Tuning a nanobody against a viral protein domain

A phenylalanine on a strand offers its aromatic ring to the binder, beside an alanine-rich helix and a short loop of serine and glutamate. This site belongs to a putative RNA binding domain protein from a viral metagenome. The structures and binding outcomes described here are computational estimates, and none has been measured.

Target: MSSLTNIDSFLYKEATNVLSVTYHSGSIWDYHPVNPETYAALIASESLVRSIHSALRAGTVVGIKKLKDS

Starting nanobody: EVQLQASGGGFVQPGGSLRLSCAASGAISNILVQGWFRQAPGKEREFVSAIIDDGETTHYYADSVKGRFTISRDNSKNTVYLQMNSLRAEDTATYYCAWRERLERGLSPTYWGQGTQVTVSS

The predicted pose of the binder on its target:
Amino acid sequence: MSSLTNIDSFLYKEATNVLSVTYHSGSIWDYHPVNPETYAALIASESLVRSIHSALRAGTVVGIKKLKDS
Amino acid sequence: EVQLQASGGGFVQPGGSLRLSCAASGAISNILVQGWFRQAPGKEREFVSAIIDDGETTHYYADSVKGRFTISRDNSKNTVYLQMNSLRAEDTATYYCAWRERLERGLSPTYWGQGTQVTVSS
Repeated sequence: MSSLTNIDSFLYKEATNVLSVTYHSGSIWDYHPVNPETYAALIASESLVRSIHSALRAGTVVGIKKLKDS
Repeated sequence: EVQLQASGGGFVQPGGSLRLSCAASGAISNILVQGWFRQAPGKEREFVSAIIDDGETTHYYADSVKGRFTISRDNSKNTVYLQMNSLRAEDTATYYCAWRERLERGLSPTYWGQGTQVTVSS
């Protein structure tokens, strides 16, 4: 049975419509554009990861993998 | 082991109002999300509204309910409310409350209440 969540933490910046997600693997992804309604639906959903994937597949957001911050 | 109890559904005419309640019991330490979803027969569950505490408290609404629905809460009763005004036939659905906690590392699973039926018909 895999982990119940793969997400370590997140940060939403409404001014830029960016949702940054840090995964348990250490990977950090920025998703945009994430308007406030989309943010709420994602963070309230049954599975944040699956919901992000659905939005990516639908083309409503794009994801940018960040290099390690230093 | 958060248990949620949703109530307040019923039958109402178009243009009418209902108020849903979602009361939580059990150990709740660090609330991130208190929200509502709905599901009509043959449709996928969709987001309705939420209160999110992600550094500040913000109220969110799906476009389809903005101006008609209002989410609120009473922290002393661990209860969240959804005031539904100007109800339409398309609001007919089973309404589910959903809560999520912030953990030290990560997020809890979403806790779901049992549904409460809202039926809007003439």

Residues are numbered sequentially along each chain, without an antibody numbering scheme. Every change is in the binder, and each candidate is compared with the template, the best design so far.

At the start, binder Leu32 and Leu107 rest against target Phe10. Binder Val33, Phe37, Phe47, Ile52 and Tyr60 cover the target helix running from Pro36 to Ala44, while the CDR3 loop makes polar contacts with the strand and the end of that helix.

What happens with Leu32Trp + Pro109Met? The candidate scores far below the template. Leu32 in CDR1 meets target Phe10, whereas Pro109 in CDR3 has no steady partner. Tryptophan may crowd the site, or losing proline may loosen the loop, but the predicted complex is too uncertain to say.

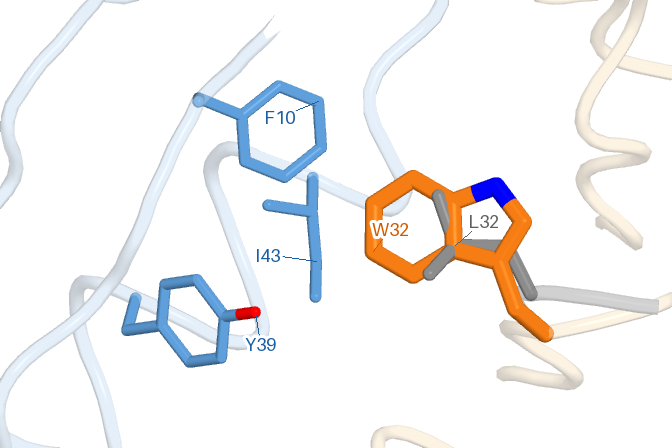
Leu32Trp near target Phe10, Tyr39 and Ile43, with the old side chain gray, the new one orange and target residues blue. Only one of the repeated predictions is pictured each time, with dashes for its possible hydrogen bonds; only those that persist from model to model count as bonds in the text.

How does Arg100Lys fare? It scores about level with the template, which stays. Arg100 in CDR3 hydrogen-bonds to the backbone of target Ile43 and Ser45. Lysine keeps only the Ser45 bond, while binder Thr110 gains one to the Ala44 backbone. Either long, positive side chain seems to suit the carbonyls at the helix end.

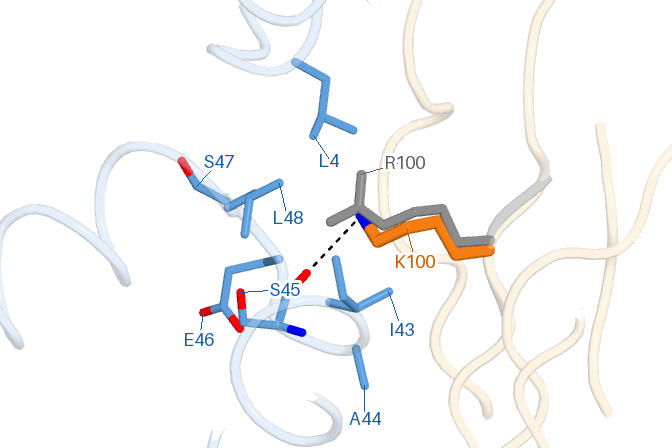
Arg100Lys beside target Ile43, Ala44, Ser45 and Glu46.

What does Leu107Ser do in CDR3? It is predicted to weaken binding sharply, and no reliable complex emerges. Leu107 lies against target Phe10, and small, polar serine probably cannot replace that hydrophobic cover.

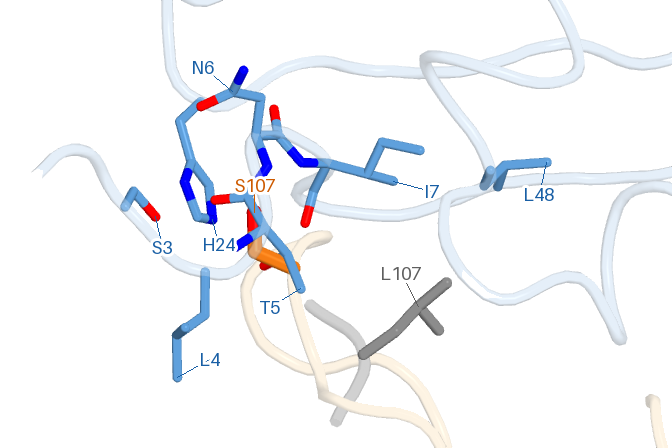
Leu107Ser, laid onto the template's pose, near target Leu4, Ile7 and Leu48.

And Ile52Leu + Arg100Ser + Arg105Gly? This combination underperforms badly in silico, with no dependable pose. It reshapes the CDR2 side chain touching target Tyr39, Ala40 and Ile43, shortens the donor at the helix end, and removes Arg105's salt bridge to target Asp8. Any of these could be costly.

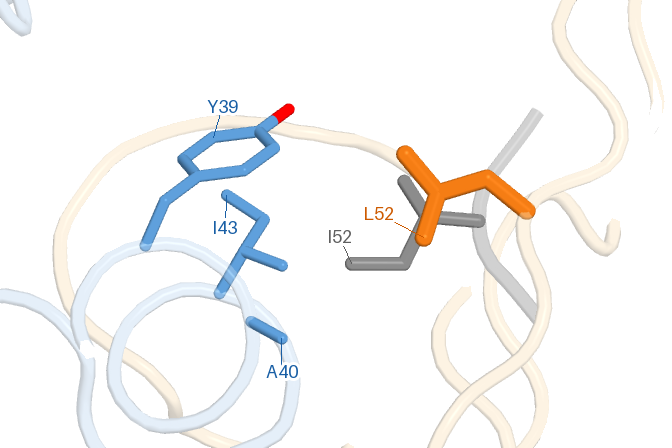
Ile52Leu, laid onto the template's pose, with target Tyr39, Ala40 and Ile43.

What comes of Leu32Val + Asp54Trp + Arg100Gln? A large predicted loss, with the binder's position unresolved. Valine has less reach toward target Phe10, bulky tryptophan replaces the CDR2 aspartate that hydrogen-bonds to target Tyr39, and glutamine removes the charge at position 100. Their effects cannot be separated.

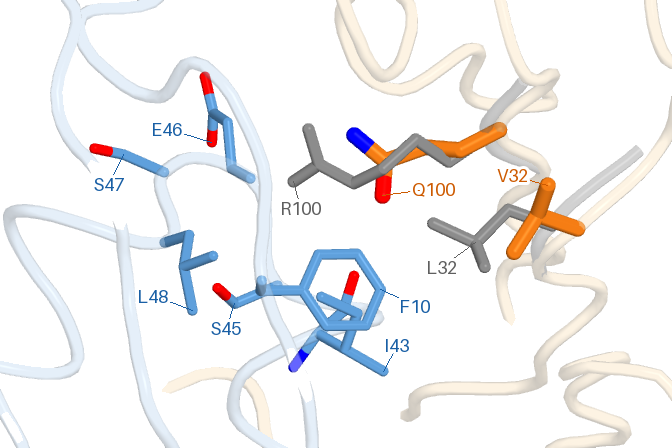
Arg100Gln and Leu32Val, laid onto the template's pose, near target Phe10, Ile43 and Ser45.

How does Ile52Tyr + Arg100Ser compare? It scores far below the template and yields no trustworthy structure. Tyrosine may be too large for isoleucine's place against the target helix, and serine is probably too short to reach the backbone that arginine binds.

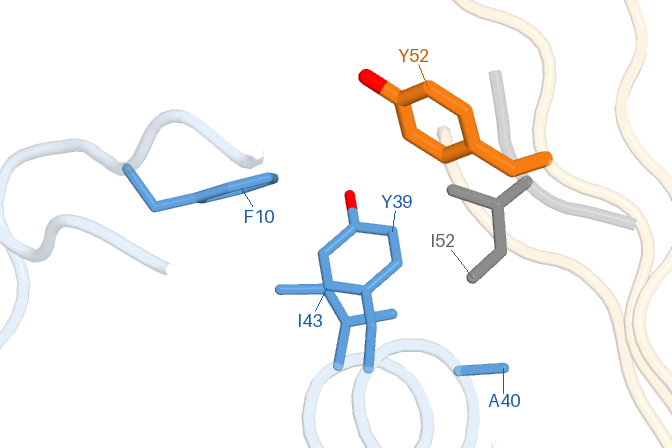
Ile52Tyr, laid onto the template's pose, beside target Tyr39, Ala40 and Ile43.

What about Arg100Gln + Leu107Ile? Predicted binding weakens greatly, and the docking is uncertain. Isoleucine remains hydrophobic but branches closer to the backbone, which could alter the fit against target Phe10. The loss of arginine at the helix end could equally explain the result.

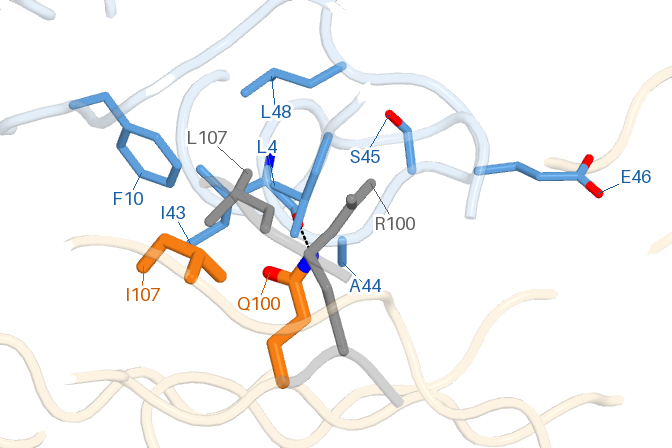
Leu107Ile and Arg100Gln among target Phe10, Ile43, Ser45 and Leu48.

Where does Ile52Gly + Leu107Met land? Far below the template, without a settled pose. Glycine removes the side chain covering target Tyr39, Ala40 and Ile43, and methionine offers Phe10 a more flexible partner than leucine. Both may loosen the hydrophobic contact.

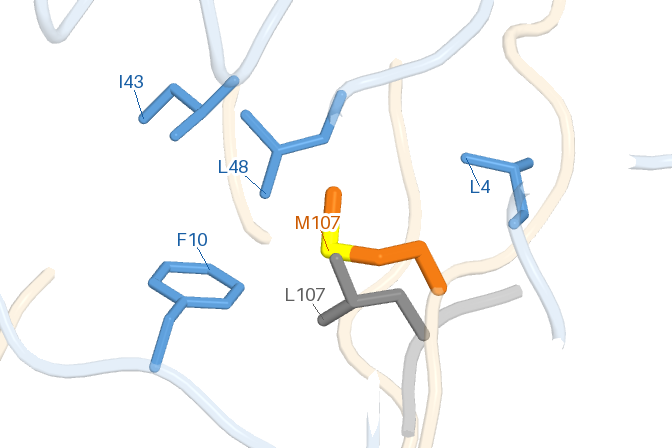
Leu107Met near target Leu4, Phe10, Ile43 and Leu48.

What follows from Asp54Leu + Arg100Met? The candidate underperforms by a wide margin in silico, and its arrangement on the target is unclear. Neither new side chain can supply the old hydrogen bonds, from Asp54 to target Tyr39 and from Arg100 to the target backbone, which plausibly accounts for the drop.

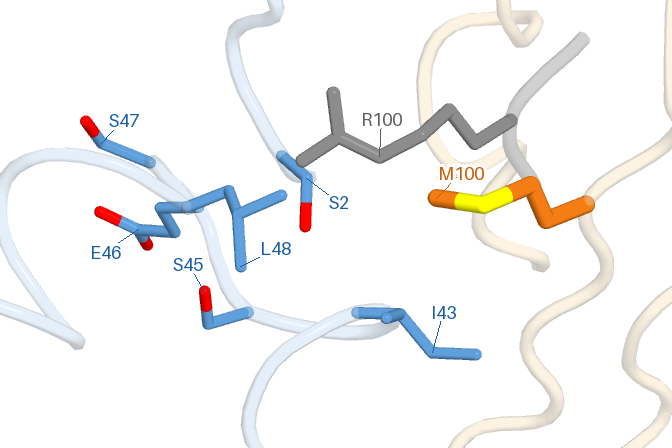
Arg100Met beside target Ile43, Ser45 and Glu46.

What does Leu32Ser do by itself? It is predicted to weaken binding severely, leaving no credible pose. As at position 107, swapping a leucine that touches target Phe10 for serine is enough, suggesting that the ring needs hydrophobic partners from both CDR1 and CDR3.

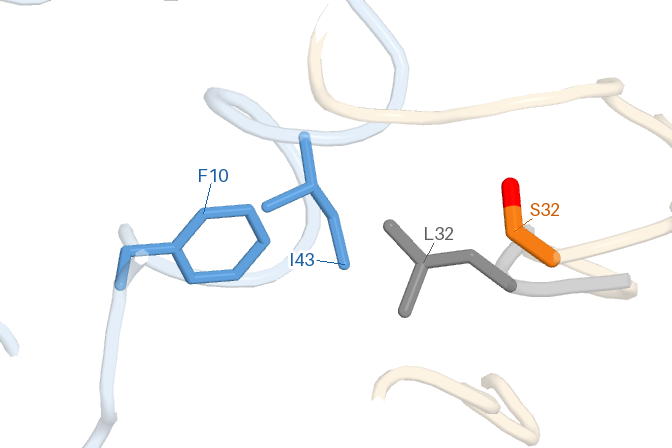
Leu32Ser with target Phe10 and Ile43.

How does Ile52Phe + Leu107Val perform? It scores far below the template, and the complex cannot be placed reliably. Both positions stay hydrophobic, but one grows against the target helix and the other shrinks beside target Phe10. Shape seems to matter as well as greasiness, though either change could be responsible.

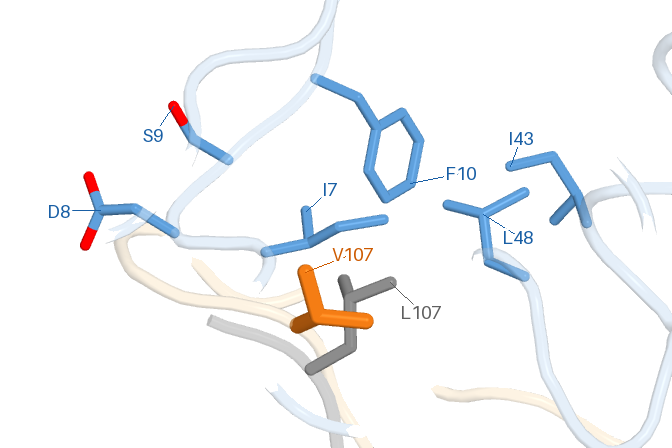
Leu107Val near target Ile7, Phe10, Ile43 and Leu48.

What is the effect of Gly106Trp in CDR3? It scores below the template. Glycine forms a backbone-to-backbone hydrogen bond with target Asp8. Tryptophan instead leans on target Thr5 and His24, and the backbone of binder Arg105 gains a bond to His24. The bulky ring may displace the loop at a cost these contacts do not repay.

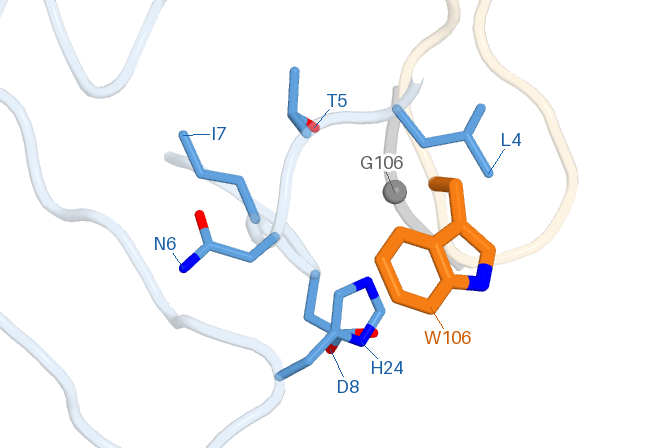
Gly106Trp near target Thr5, Asp8 and His24.

What do Asp54Asn + Thr58Arg + Glu101Arg bring? They are predicted to strengthen binding, and all enter the template. Position 54 trades its contacts with target Tyr39 for one with Phe10. In CDR2, Arg58 forms a salt bridge with target Glu14, where threonine had no steady partner. Position 101 has none before or after.

Binder Thr110 also gains a hydrogen bond to the target Ala44 backbone, and framework Trp112 gains one to Glu46. Each change makes the binder more positive, which may suit this acidic site, but none can be credited alone.

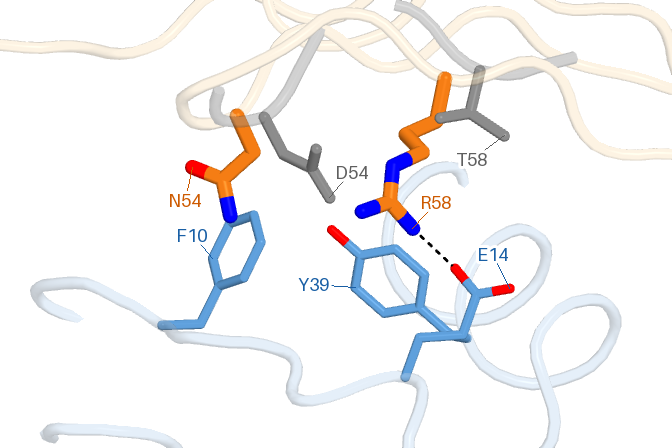
Asp54Asn and Thr58Arg with target Phe10, Glu14 and Tyr39.

How does this template respond to Ile52Tyr + Gly106Lys + Leu107Phe? The candidate underperforms heavily in silico, with no clear binding mode. Aromatic rings replace aliphatic side chains at the hydrophobic contacts, and a long lysine replaces the glycine by target Asp8. Crowding is a plausible cause.

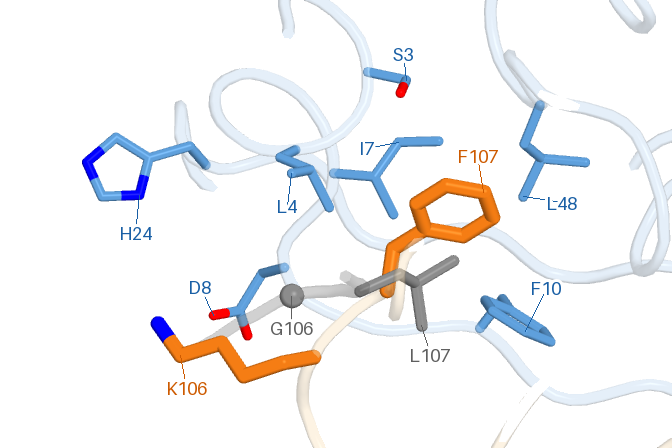
Leu107Phe and Gly106Lys near target Ile7, Asp8, Phe10 and His24.

And Gly106Ser? Predicted binding is essentially unchanged, and the template stays. Serine only grazes target Ile7 and Asp8, without glycine's backbone bond. Binder Arg105 gains contact with Asp8, while Trp112 loses its bond to target Glu46. That glycine bond therefore seems dispensable when the replacement is small.

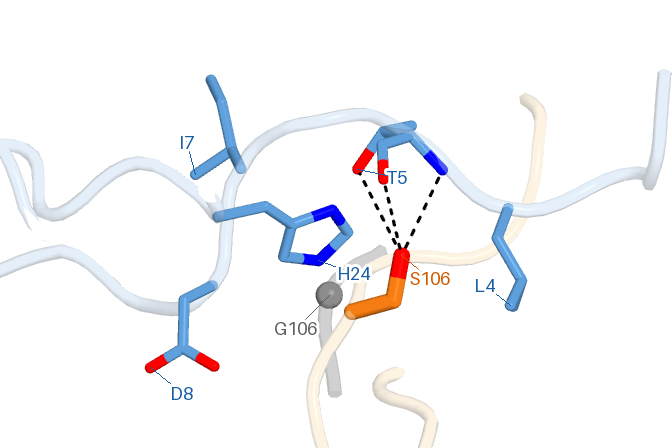
Gly106Ser beside target Ile7 and Asp8.

What happens when Arg100Lys + Gly106Ser come together? The pair outperforms the template in silico and is carried forward. Lys100 hydrogen-bonds to the backbone of target Ser45 and Glu46, where arginine used Ile43 and Ser45. Ser106 just brushes target Ile7, and binder Leu107 gains contact with Leu48.

Each change was neutral alone, although lysine was tried on the starting design. The gain may therefore depend on the pairing or on the changes already adopted.

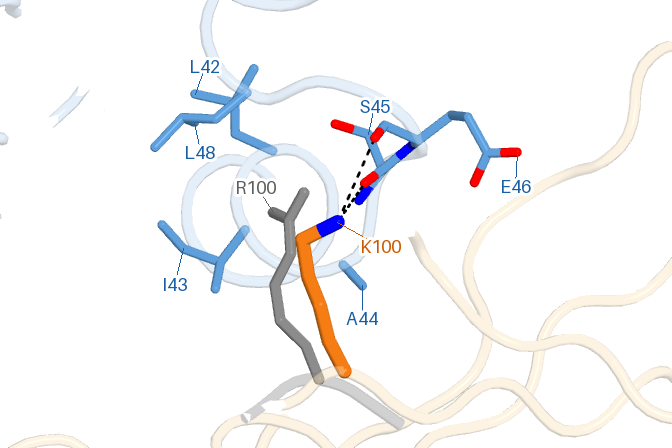
Arg100Lys beside target Ile43, Ser45, Glu46 and Leu48.

What results from Asn54Tyr + Arg105Ile + Leu107Lys? This candidate scores below the template. Tyr54 retains asparagine's contact with target Phe10 and its hydrogen bond to that residue's backbone. Ile105 moves onto Phe10, giving up arginine's salt bridge to Asp8 and contacts with His24. Lys107 leaves Phe10 and Leu48 and only skims Asn6.

Binder Ser106 gains a bond to the target Ile7 backbone, but Leu32 loses Phe10. The disrupted hydrophobic cluster and lost salt bridge are likely contributors.

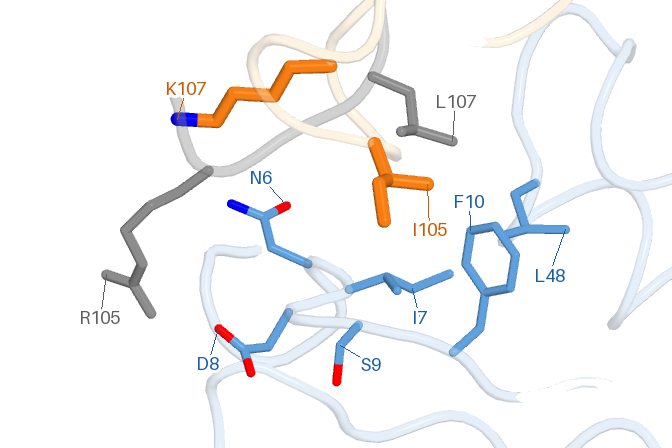
Arg105Ile and Leu107Lys, with the old binder laid onto the new pose, near target Asn6, Asp8, Phe10 and Leu48.

What does Lys100Gln do alone? It is predicted to weaken binding drastically, and no convincing pose remains. Lysine bonds to the backbone of target Ser45 and Glu46. Glutamine can donate hydrogen bonds too, but it is shorter and neutral, so charge, reach or both appear necessary. This fits the earlier losses involving serine, glutamine and methionine here.

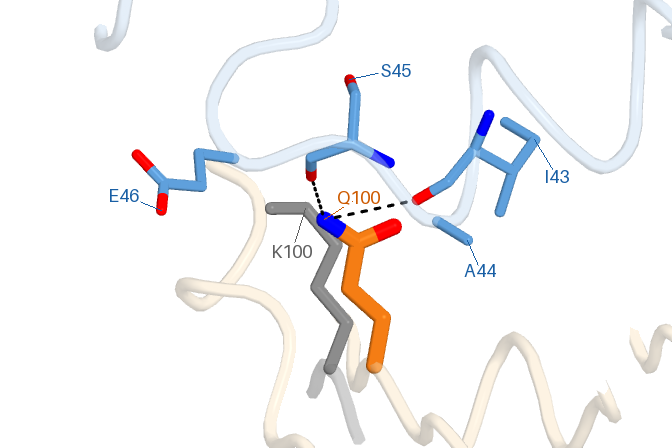
Lys100Gln with target Ile43, Ala44, Ser45 and Glu46.

How does Thr110Asn in CDR3 fare? It scores above the template and is adopted. Threonine hydrogen-bonds to the backbone of target Ala44 and Ser45 and touches Glu46. Asparagine keeps the Ala44 bond and Glu46 contact, drops the Ser45 bond, and bonds to Glu46 through its own backbone. Binder Phe47 and Lys100 gain contact with Ala44, while Phe47 leaves Glu37, suggesting a snugger seat at the helix end.

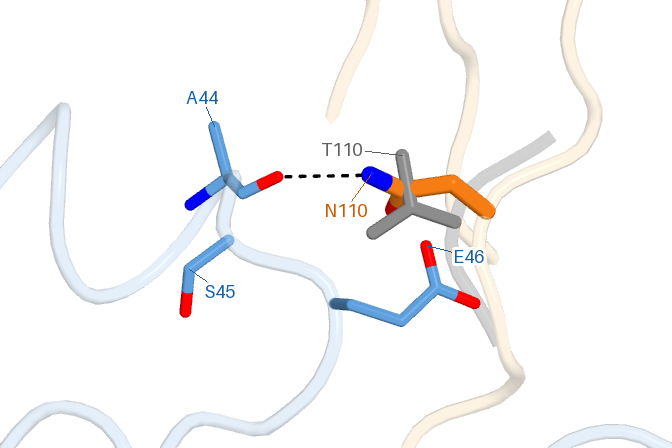
Thr110Asn beside target Ala44, Ser45 and Glu46.

The best design overall carries Asp54Asn + Thr58Arg + Arg100Lys + Glu101Arg + Gly106Ser + Thr110Asn. It scores far above the start, with a confidently predicted interface.

Final nanobody: EVQLQASGGGFVQPGGSLRLSCAASGAISNILVQGWFRQAPGKEREFVSAIIDNGETRHYYADSVKGRFTISRDNSKNTVYLQMNSLRAEDTATYYCAWKRRLERSLSPNYWGQGTQVTVSS

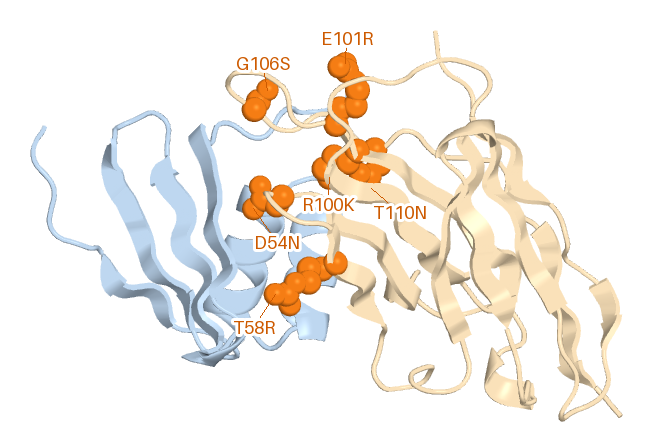
The whole final complex, with the target pale blue, the binder pale orange and side chains that differ from the start as orange spheres.

What, then, does this target want? The predictions favor aliphatic side chains on its hydrophobic surface. In the final model, binder Leu32 meets target Phe10 and Ile43, Ile52 covers Tyr39, Ala40 and Ile43, and Leu107 has shifted from Phe10 to Thr5, Ile7 and Leu48. Binder Val33, Phe37, Phe47 and Tyr60 complete the cover of the helix, though they were never varied.

Around this core, the predictions favor lysine or arginine at binder position 100 and asparagine at 110, both bonding to the target backbone near the helix end. Asn54 by target Phe10 and Arg58 opposite Glu14 are supported as part of a group with Arg101. Position 106 does best small, as glycine or serine.

They disfavor serine at 32 or 107, a neutral residue at 100 and tryptophan at 106. Replacing Ile52 also warrants caution: every candidate that does so scores far lower, though always with other changes present.